# Designing a minibinder for a Pseudomonadales dehydrogenase

The target is an NAD(P)-dependent dehydrogenase of the short-chain alcohol dehydrogenase family, from Pseudomonadales.

Target sequence: MQQWLVIGANSALAQAVLSRVKAAGHDYRGLSRNPPDDPNLARWQADETSLQAACAQWQAEGYQPTHVLICLGQLHNAELQPEKRLEDLHASALESLLYSNAALPALCLKHLLPLLKRSAAQVAICSARVGSIGDNHLGGWYAYRASKAALNMLVQTAAVEYARRAPDVRLMLFHPGTMDSPLSKPFQANVPAGKLFSAEFVADCLAQRYNELAQHEAGQAWFVDWQGQTVPW

Starting binder: MKLDFSGFDLNNEESLAKLADILDFMISYFEMQGDKELLEAVRNYIRELKREDPEALERLREIARERGYDYLLRMIEEVIGE

Co-folded model of the target and the binder:
Amino acid sequence: MQQWLVIGANSALAQAVLSRVKAAGHDYRGLSRNPPDDPNLARWQADETSLQAACAQWQAEGYQPTHVLICLGQLHNAELQPEKRLEDLHASALESLLYSNAALPALCLKHLLPLLKRSAAQVAICSARVGSIGDNHLGGWYAYRASKAALNMLVQTAAVEYARRAPDVRLMLFHPGTMDSPLSKPFQANVPAGKLFSAEFVADCLAQRYNELAQHEAGQAWFVDWQGQTVPW
Amino acid sequence: MKLDFSGFDLNNEESLAKLADILDFMISYFEMQGDKELLEAVRNYIRELKREDPEALERLREIARERGYDYLLRMIEEVIGE
């Protein structure tokens, strides 16, 4: 029996994952900024204070998830304008994305540690290929690239510490590919039906990565795409 | 696969400018995502324009240069050099 914890349950990917979890008869709970009519999903403010309060309650209940999905930052991505040149880089956009896409997911690992330290939980954090420094050949998208690279560094640093304090936990940074999402909205009509990944397709891919994650070593976060290919740092 | 840009009027300057903007965004976005299949689909559309409407392609090239659509401009120049 699986016990799923979904932080950022309002995202399309997270909703598709929850649909699979429900269909399989597994237990779940989660945090959403705008929870639907689902008593298993609690409202939070997407900040450290509400995160800490939720985690403290779960710890007091003795809750031990087997699977964790942290899928944050998608709403902020829908409002982004791509930086095509240095003159487009603004401090406010950089600060905002570093918090929402990097700091907040890393704080999830901080506050989840007491829940996870005796578990074999498998943890996926939504990242993106754009965070790869080694794969950055085209440039642009300064704040988004930086935020996902920072996320990757924070999660890898957390993985090193988790190897001592929660040694059976495994962490992955998941790149979902080109999903049908608010970010693709400007060009969705130009792409044939089914060629932007549906949330259901990506959730299937993610399920396969969870099945493989337990075979990876502690201390190394697995940066992986929907096809199971390791993405370079 | 084949992208659908049939909603753009290649004889209308404002429509061409909208198409250039969308193509530039798509190239940047697909490259950022590492989506080689979708990126190649954009390149193939530009190849189709080279074959079937070279005047529209040249106008897109000019628009890309004028507006600083550097991702689109580079891809057009790569296709032209093929």

Every structure and binding outcome described here is a computational prediction, not a measurement.

## Asp24 to Lys

What does substituting Lys for Asp24 in the binder's first helix do? It brings a large predicted gain, and this design becomes the reference, the best so far on which further substitutions are made.

Asp24 formed a salt bridge with target Lys84, whereas Lys24 has no lasting partner. Binder Phe25 and Ser28 let go of target Trp141, while binder Tyr29 gains hydrogen bonds to target Ser181 and the Met179 backbone. The benefit may come from this resettling of the helix.

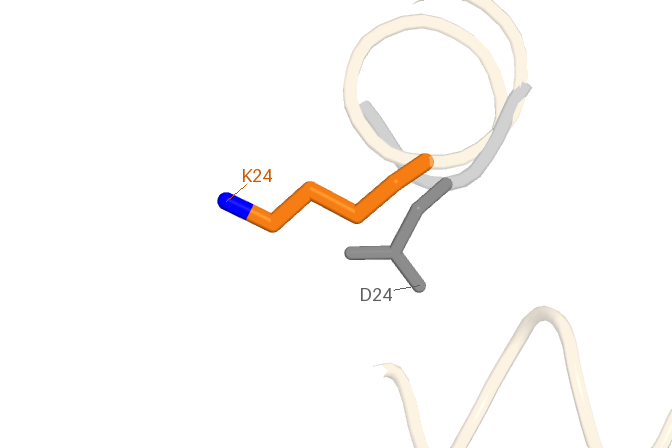
Asp24 to Lys, with the old binder overlaid on the new pose and no target residue near enough to draw; close-ups show old side chains gray, new ones orange and target residues blue. Each close-up shows one of several predicted models, with close polar atoms joined by dashes; the text goes by what most predictions agree on, which may be fewer bonds.

## Tyr29 to Arg, Glu31 to His

How does the first helix take Arg29 and His31 together? The predicted loss is large, and no reliable binding pose emerges.

Besides making hydrogen bonds, Tyr29 lay against target Thr178, Leu183, Ser184 and Phe187, while Glu31 only grazed the target. A charge in that partly nonpolar site is the likelier cause, though the substitutions are not separated.

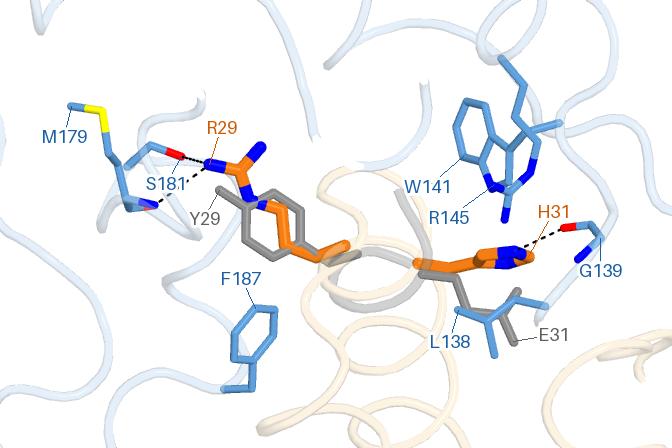
Tyr29 to Arg and Glu31 to His, with target residues including Trp141, Met179, Ser181 and Phe187.

## Asp4 to Glu

What follows from lengthening Asp4 to Glu in the binder's opening loop? Predicted binding is essentially unchanged, so the reference stays.

Both residues hydrogen-bond to target Asn190 through their backbone, which probably explains why side-chain length matters little.

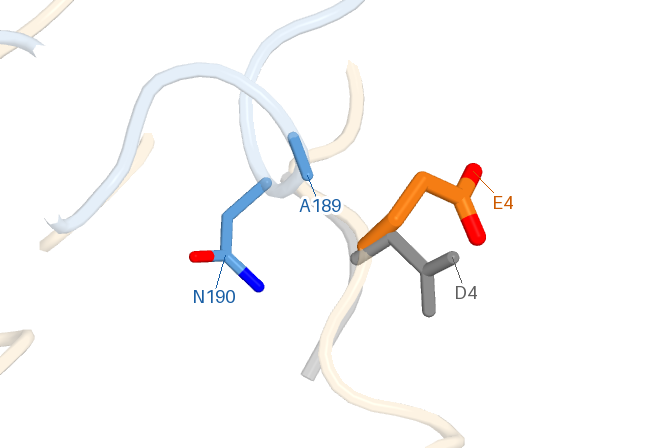
Asp4 to Glu, with target Ala189 and Asn190.

## Gln33 to Asn

Does shortening binder Gln33 to Asn matter? The prediction shows neither gain nor loss.

Either amide rests against target Thr178 from the end of the first helix, so the shorter one appears to reach far enough.

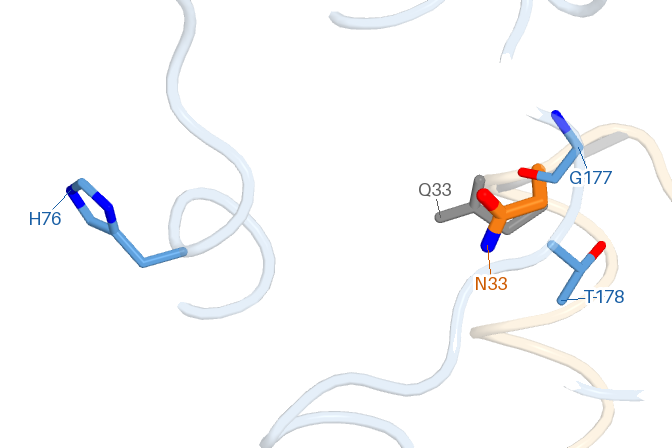
Gln33 to Asn, with target His76, Gly177 and Thr178.

## Met32 to Gln

What happens when Gln replaces Met32 in the first helix? The result is a predicted loss.

Gln32 keeps the methionine's contacts with target Trp141 and Tyr144 and adds a hydrogen bond to the target's Leu75 backbone. That bond may not repay the cost of removing water from an amide beside aromatic rings.

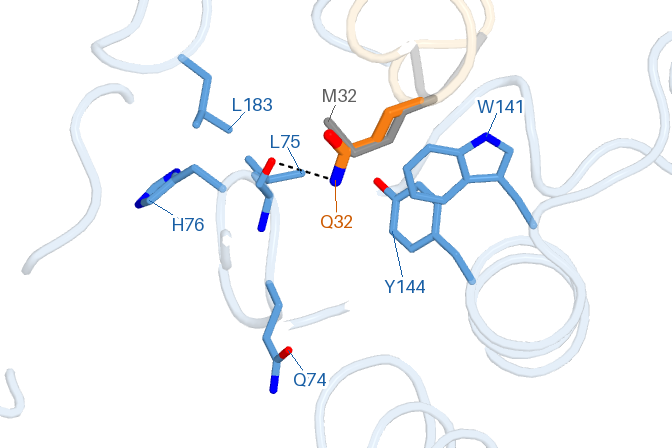
Met32 to Gln, with target residues including Leu75, Trp141 and Tyr144.

## Phe30 to Trp

How does the binder fare with Trp for Phe30 in its first helix? A large loss is predicted, with no dependable pose.

Phe30 fitted against target Thr178 and Phe187. Tryptophan is also aromatic, but its larger ring system may not suit that space.

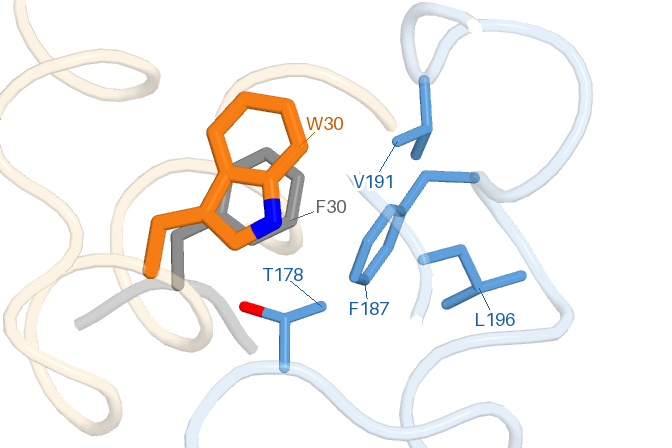
Phe30 to Trp, with target Thr178, Phe187, Val191 and Leu196.

## Gln33 to Gly

What is the effect of substituting Gly for binder Gln33? It gives a predicted loss.

Gly33 makes a backbone hydrogen bond to target His175 but gives up the contact with Thr178 that Gln and Asn share. The missing side chain, or glycine's tendency to loosen helices, could be responsible.

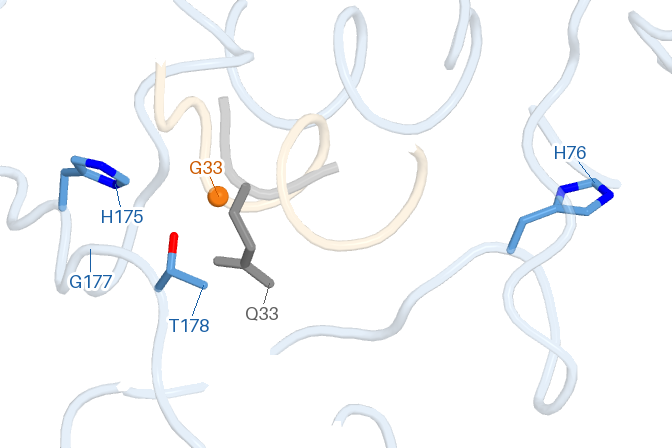
Gln33 to Gly, with target His76, His175, Gly177 and Thr178.

## Leu3 to His

What does His do in place of Leu3 in the opening loop? Predicted binding holds level, and the reference is kept.

Leu3 touched target Val191, but His3 finds no stable contact and the pose moves. Binder Met1 leaves target Pro192 and Lys195, while binder Ser6 and Phe8 meet target Pro186, perhaps compensating.

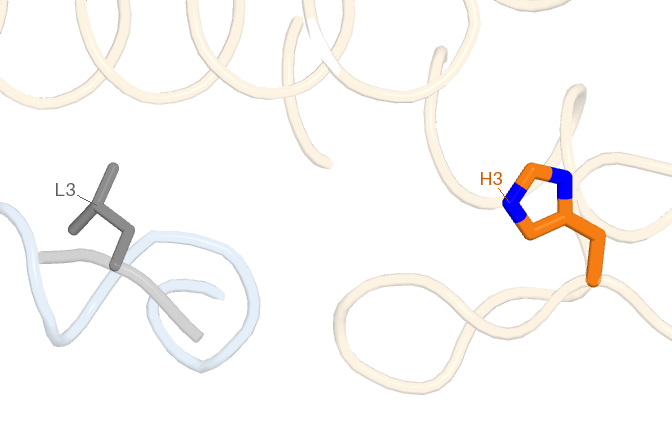
Leu3 to His, with the old binder overlaid on the new pose and no target residue near enough to draw.

## Glu37 to Tyr

How does Tyr compare with Glu37 in the binder's second helix? There is no appreciable predicted change.

The salt bridge from Glu37 to target Lys195 disappears, and Tyr37 makes no steady contact in its place. The bridge seems dispensable, as charge pairs exposed to water often are.

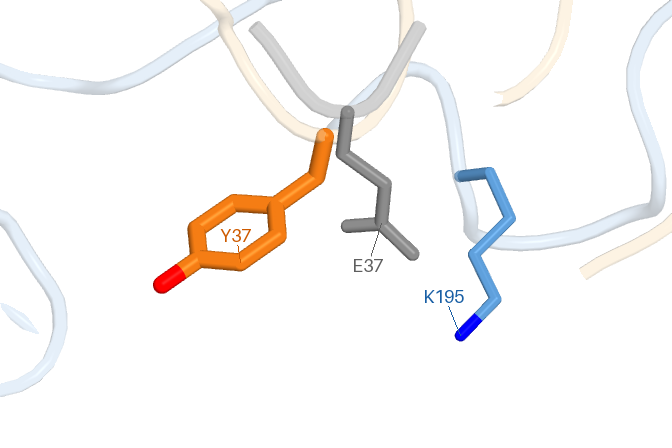
Glu37 to Tyr, with target Lys195.

## Phe30 to Val, Glu37 to Phe

What comes of combining Val30 and Phe37 in the binder? This design shows a large predicted loss and has no trustworthy pose.

Since an aromatic residue was tolerated at 37, suspicion falls on Val30. Its short, branched side chain probably cannot cover target Thr178 and Phe187 as Phe30 did.

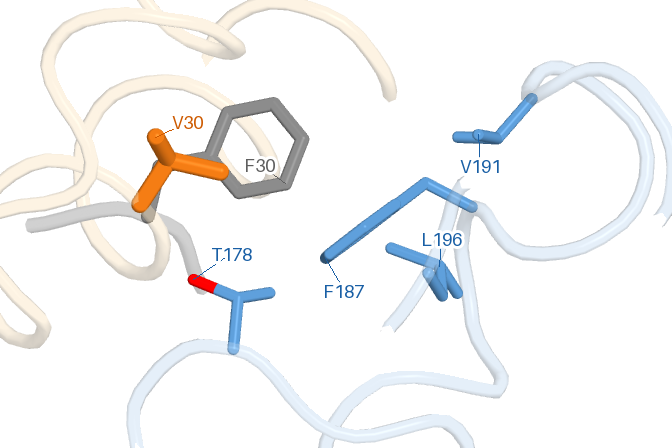
Phe30 to Val, with target Thr178, Phe187, Val191 and Leu196.

## Phe30 to Met, Gln33 to Asn

What if the first helix carries both Met30 and Asn33? A loss is predicted.

Asn33 still touches target Thr178, adding contacts with Gly177 and His175, and it was neutral alone. That points to Met30, which fails to hold the phenylalanine's contacts. Being nonpolar appears insufficient here without the right shape.

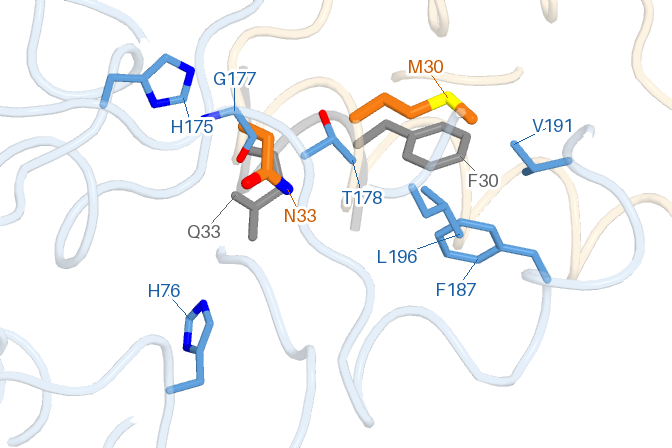
Phe30 to Met and Gln33 to Asn, with target residues including His175, Gly177, Thr178 and Phe187.

## Tyr71 to Phe

What does changing Tyr71 to Phe do in the binder's fourth helix? It yields a predicted gain, and the design becomes the reference.

Tyr71 lay against target Lys84 and hydrogen-bonded to the Glu83 backbone. Phe71 loses that bond but keeps Lys84 and also meets target Pro82. Without its hydroxyl, the ring may settle more closely onto the nonpolar parts of this loop.

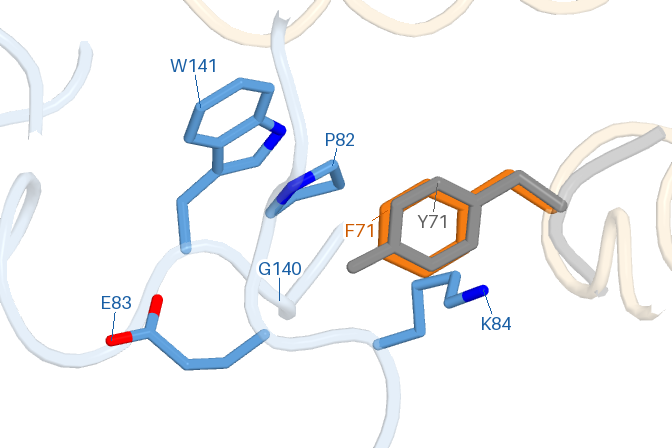
Tyr71 to Phe, with target residues including Pro82, Glu83, Lys84 and Trp141.

## Leu3 to Tyr, Phe30 to Pro

How do Tyr3 and Pro30 work together in the binder? They produce a large predicted loss.

Tyr3 retains target Val191 and adds Pro192, but the pose shifts. Pro30 sits by target Trp141 and Tyr144, having left Thr178 and Phe187, and binder Tyr29 loses its bond to the target's Met179 backbone. Proline disrupts helices, making it the likelier cause, though neither substitution is tested alone.

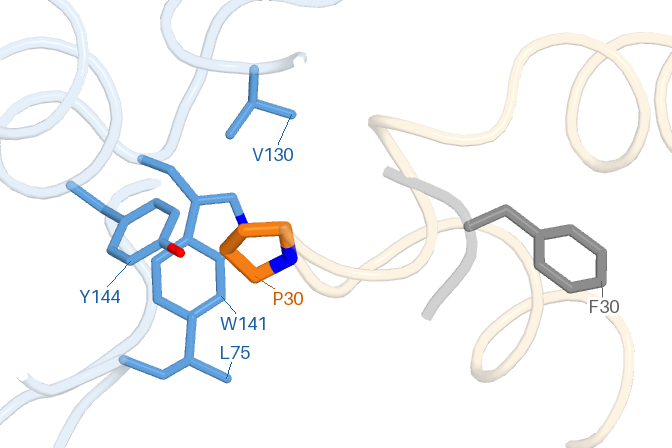
Phe30 to Pro, with the old binder overlaid on the new pose and target Leu75, Val130, Trp141 and Tyr144.

## Phe25 to Glu, Lys36 to Arg

What results from Glu25 in the first helix and Arg36 in the second? The pair gives a predicted gain and is carried forward in the new reference.

Glu25 touches target Phe187 as Phe25 did. Lys36 formed a salt bridge with target Asp135 but sat near the like charge of target Arg129. Arg36 keeps the bridge, avoids that close approach, and hydrogen-bonds to the target's Asp135 backbone and His137. Arginine's broad, donor-rich tip plausibly suits this loop, but neither substitution can be credited alone.

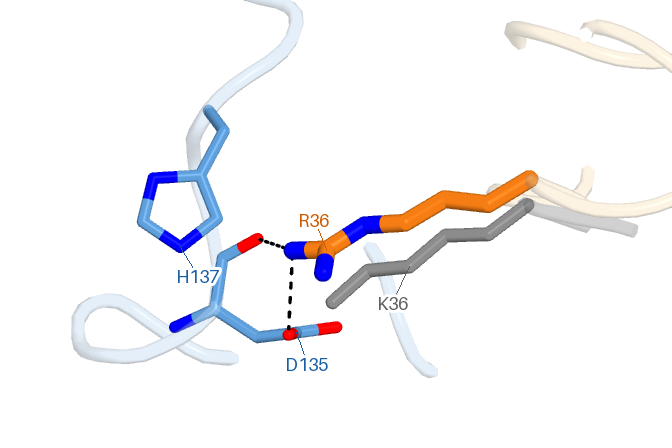
Lys36 to Arg, with target Asp135 and His137.

## Gln33 to Met

What happens with Met in place of binder Gln33? Predicted binding stays about the same, and the reference stands.

Met33 preserves the contact with target Thr178 and also reaches Leu75. Having a side chain here seems to matter more than its polarity.

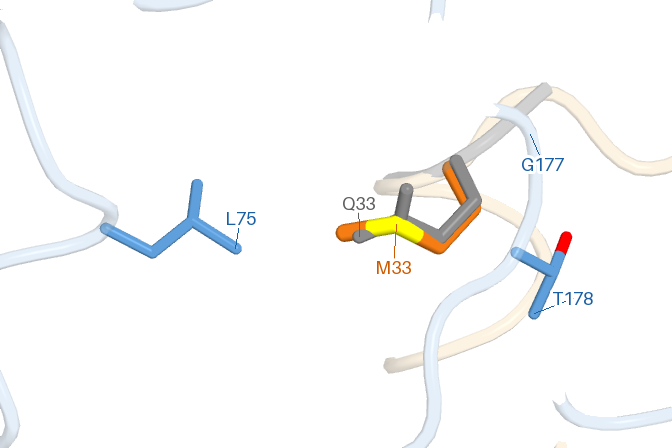
Gln33 to Met, with target Leu75, Gly177 and Thr178.

## Tyr29 to Leu

How does Leu compare with the binder's Tyr29? The substitution leads to a predicted loss.

Leu29 still meets target Leu183, Ser184 and Phe187, but it no longer reaches Thr178 and cannot hydrogen-bond to Ser181 or the Met179 backbone. Together with the Arg29 design, this suggests that the site favors a ring with a polar tip.

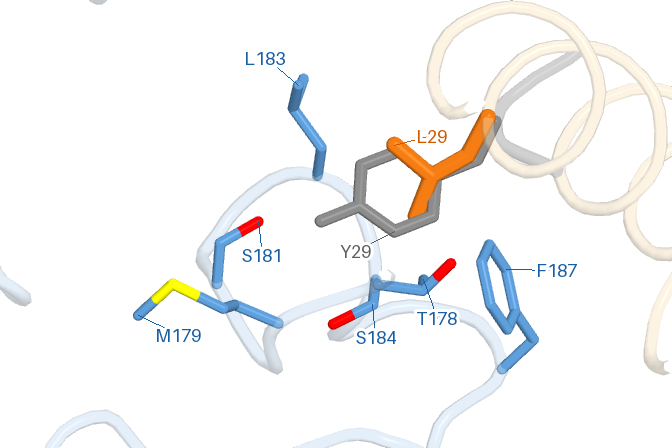
Tyr29 to Leu, with target Thr178, Met179, Ser181, Leu183, Ser184 and Phe187.

## Glu31 to Asp, Arg36 to Leu

What do Asp31 and Leu36 do to the binder? Together they bring a predicted loss.

Asp31 engages the target more than Glu31 did, with a hydrogen bond to Trp141 and a salt bridge to Arg145. Leu36 touches target Leu138 but gives up the arginine's bonds to Asp135 and His137. Their removal may outweigh the new contacts, although the two effects are not separated.

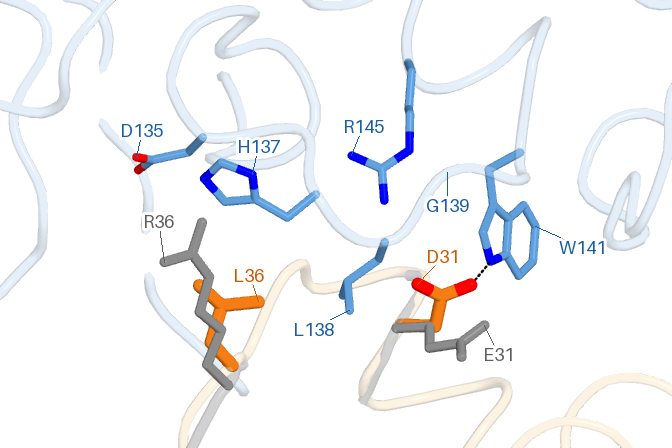
Glu31 to Asp and Arg36 to Leu, with target residues including Asp135, His137, Leu138, Trp141 and Arg145.

## What this target wants from a binder

The best design carries Asp24 to Lys, Phe25 to Glu, Lys36 to Arg and Tyr71 to Phe. It shows a large predicted gain over the start, with a confidently modelled interface.

Final binder: MKLDFSGFDLNNEESLAKLADILKEMISYFEMQGDRELLEAVRNYIRELKREDPEALERLREIARERGYDFLLRMIEEVIGE

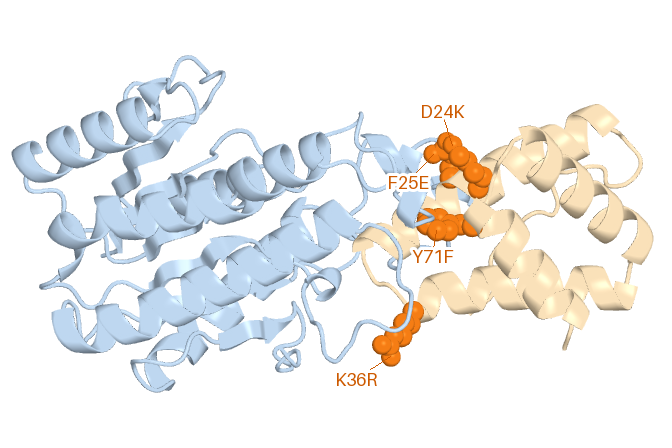
The final complex, with the target pale blue, the binder pale orange and side chains that differ from the start as orange spheres.

The predictions favor an interface built on the binder's first helix. Tyr29 supplies a ring against target Leu183 and Phe187, with hydrogen bonds to Ser181 and the Met179 backbone. Phe30 covers target Thr178 and Phe187, and every design replacing it shows a predicted loss. Nonpolar Met32 suits target Trp141 and Tyr144, while position 33 accepts Gln, Asn or Met against target Thr178.

Around this core, the predictions favor Lys over Asp at binder position 24, Phe71 against target Pro82 and Lys84, and Arg36 beside target Asp135 and His137, the last supported only in company with Glu25. Binder positions 3, 4 and 37 each tolerate the single substitution tried.

They argue against reshaping binder residues 29 and 30, a polar amide at 32, glycine at 33, and assuming that an extra hydrogen bond or salt bridge means tighter predicted binding.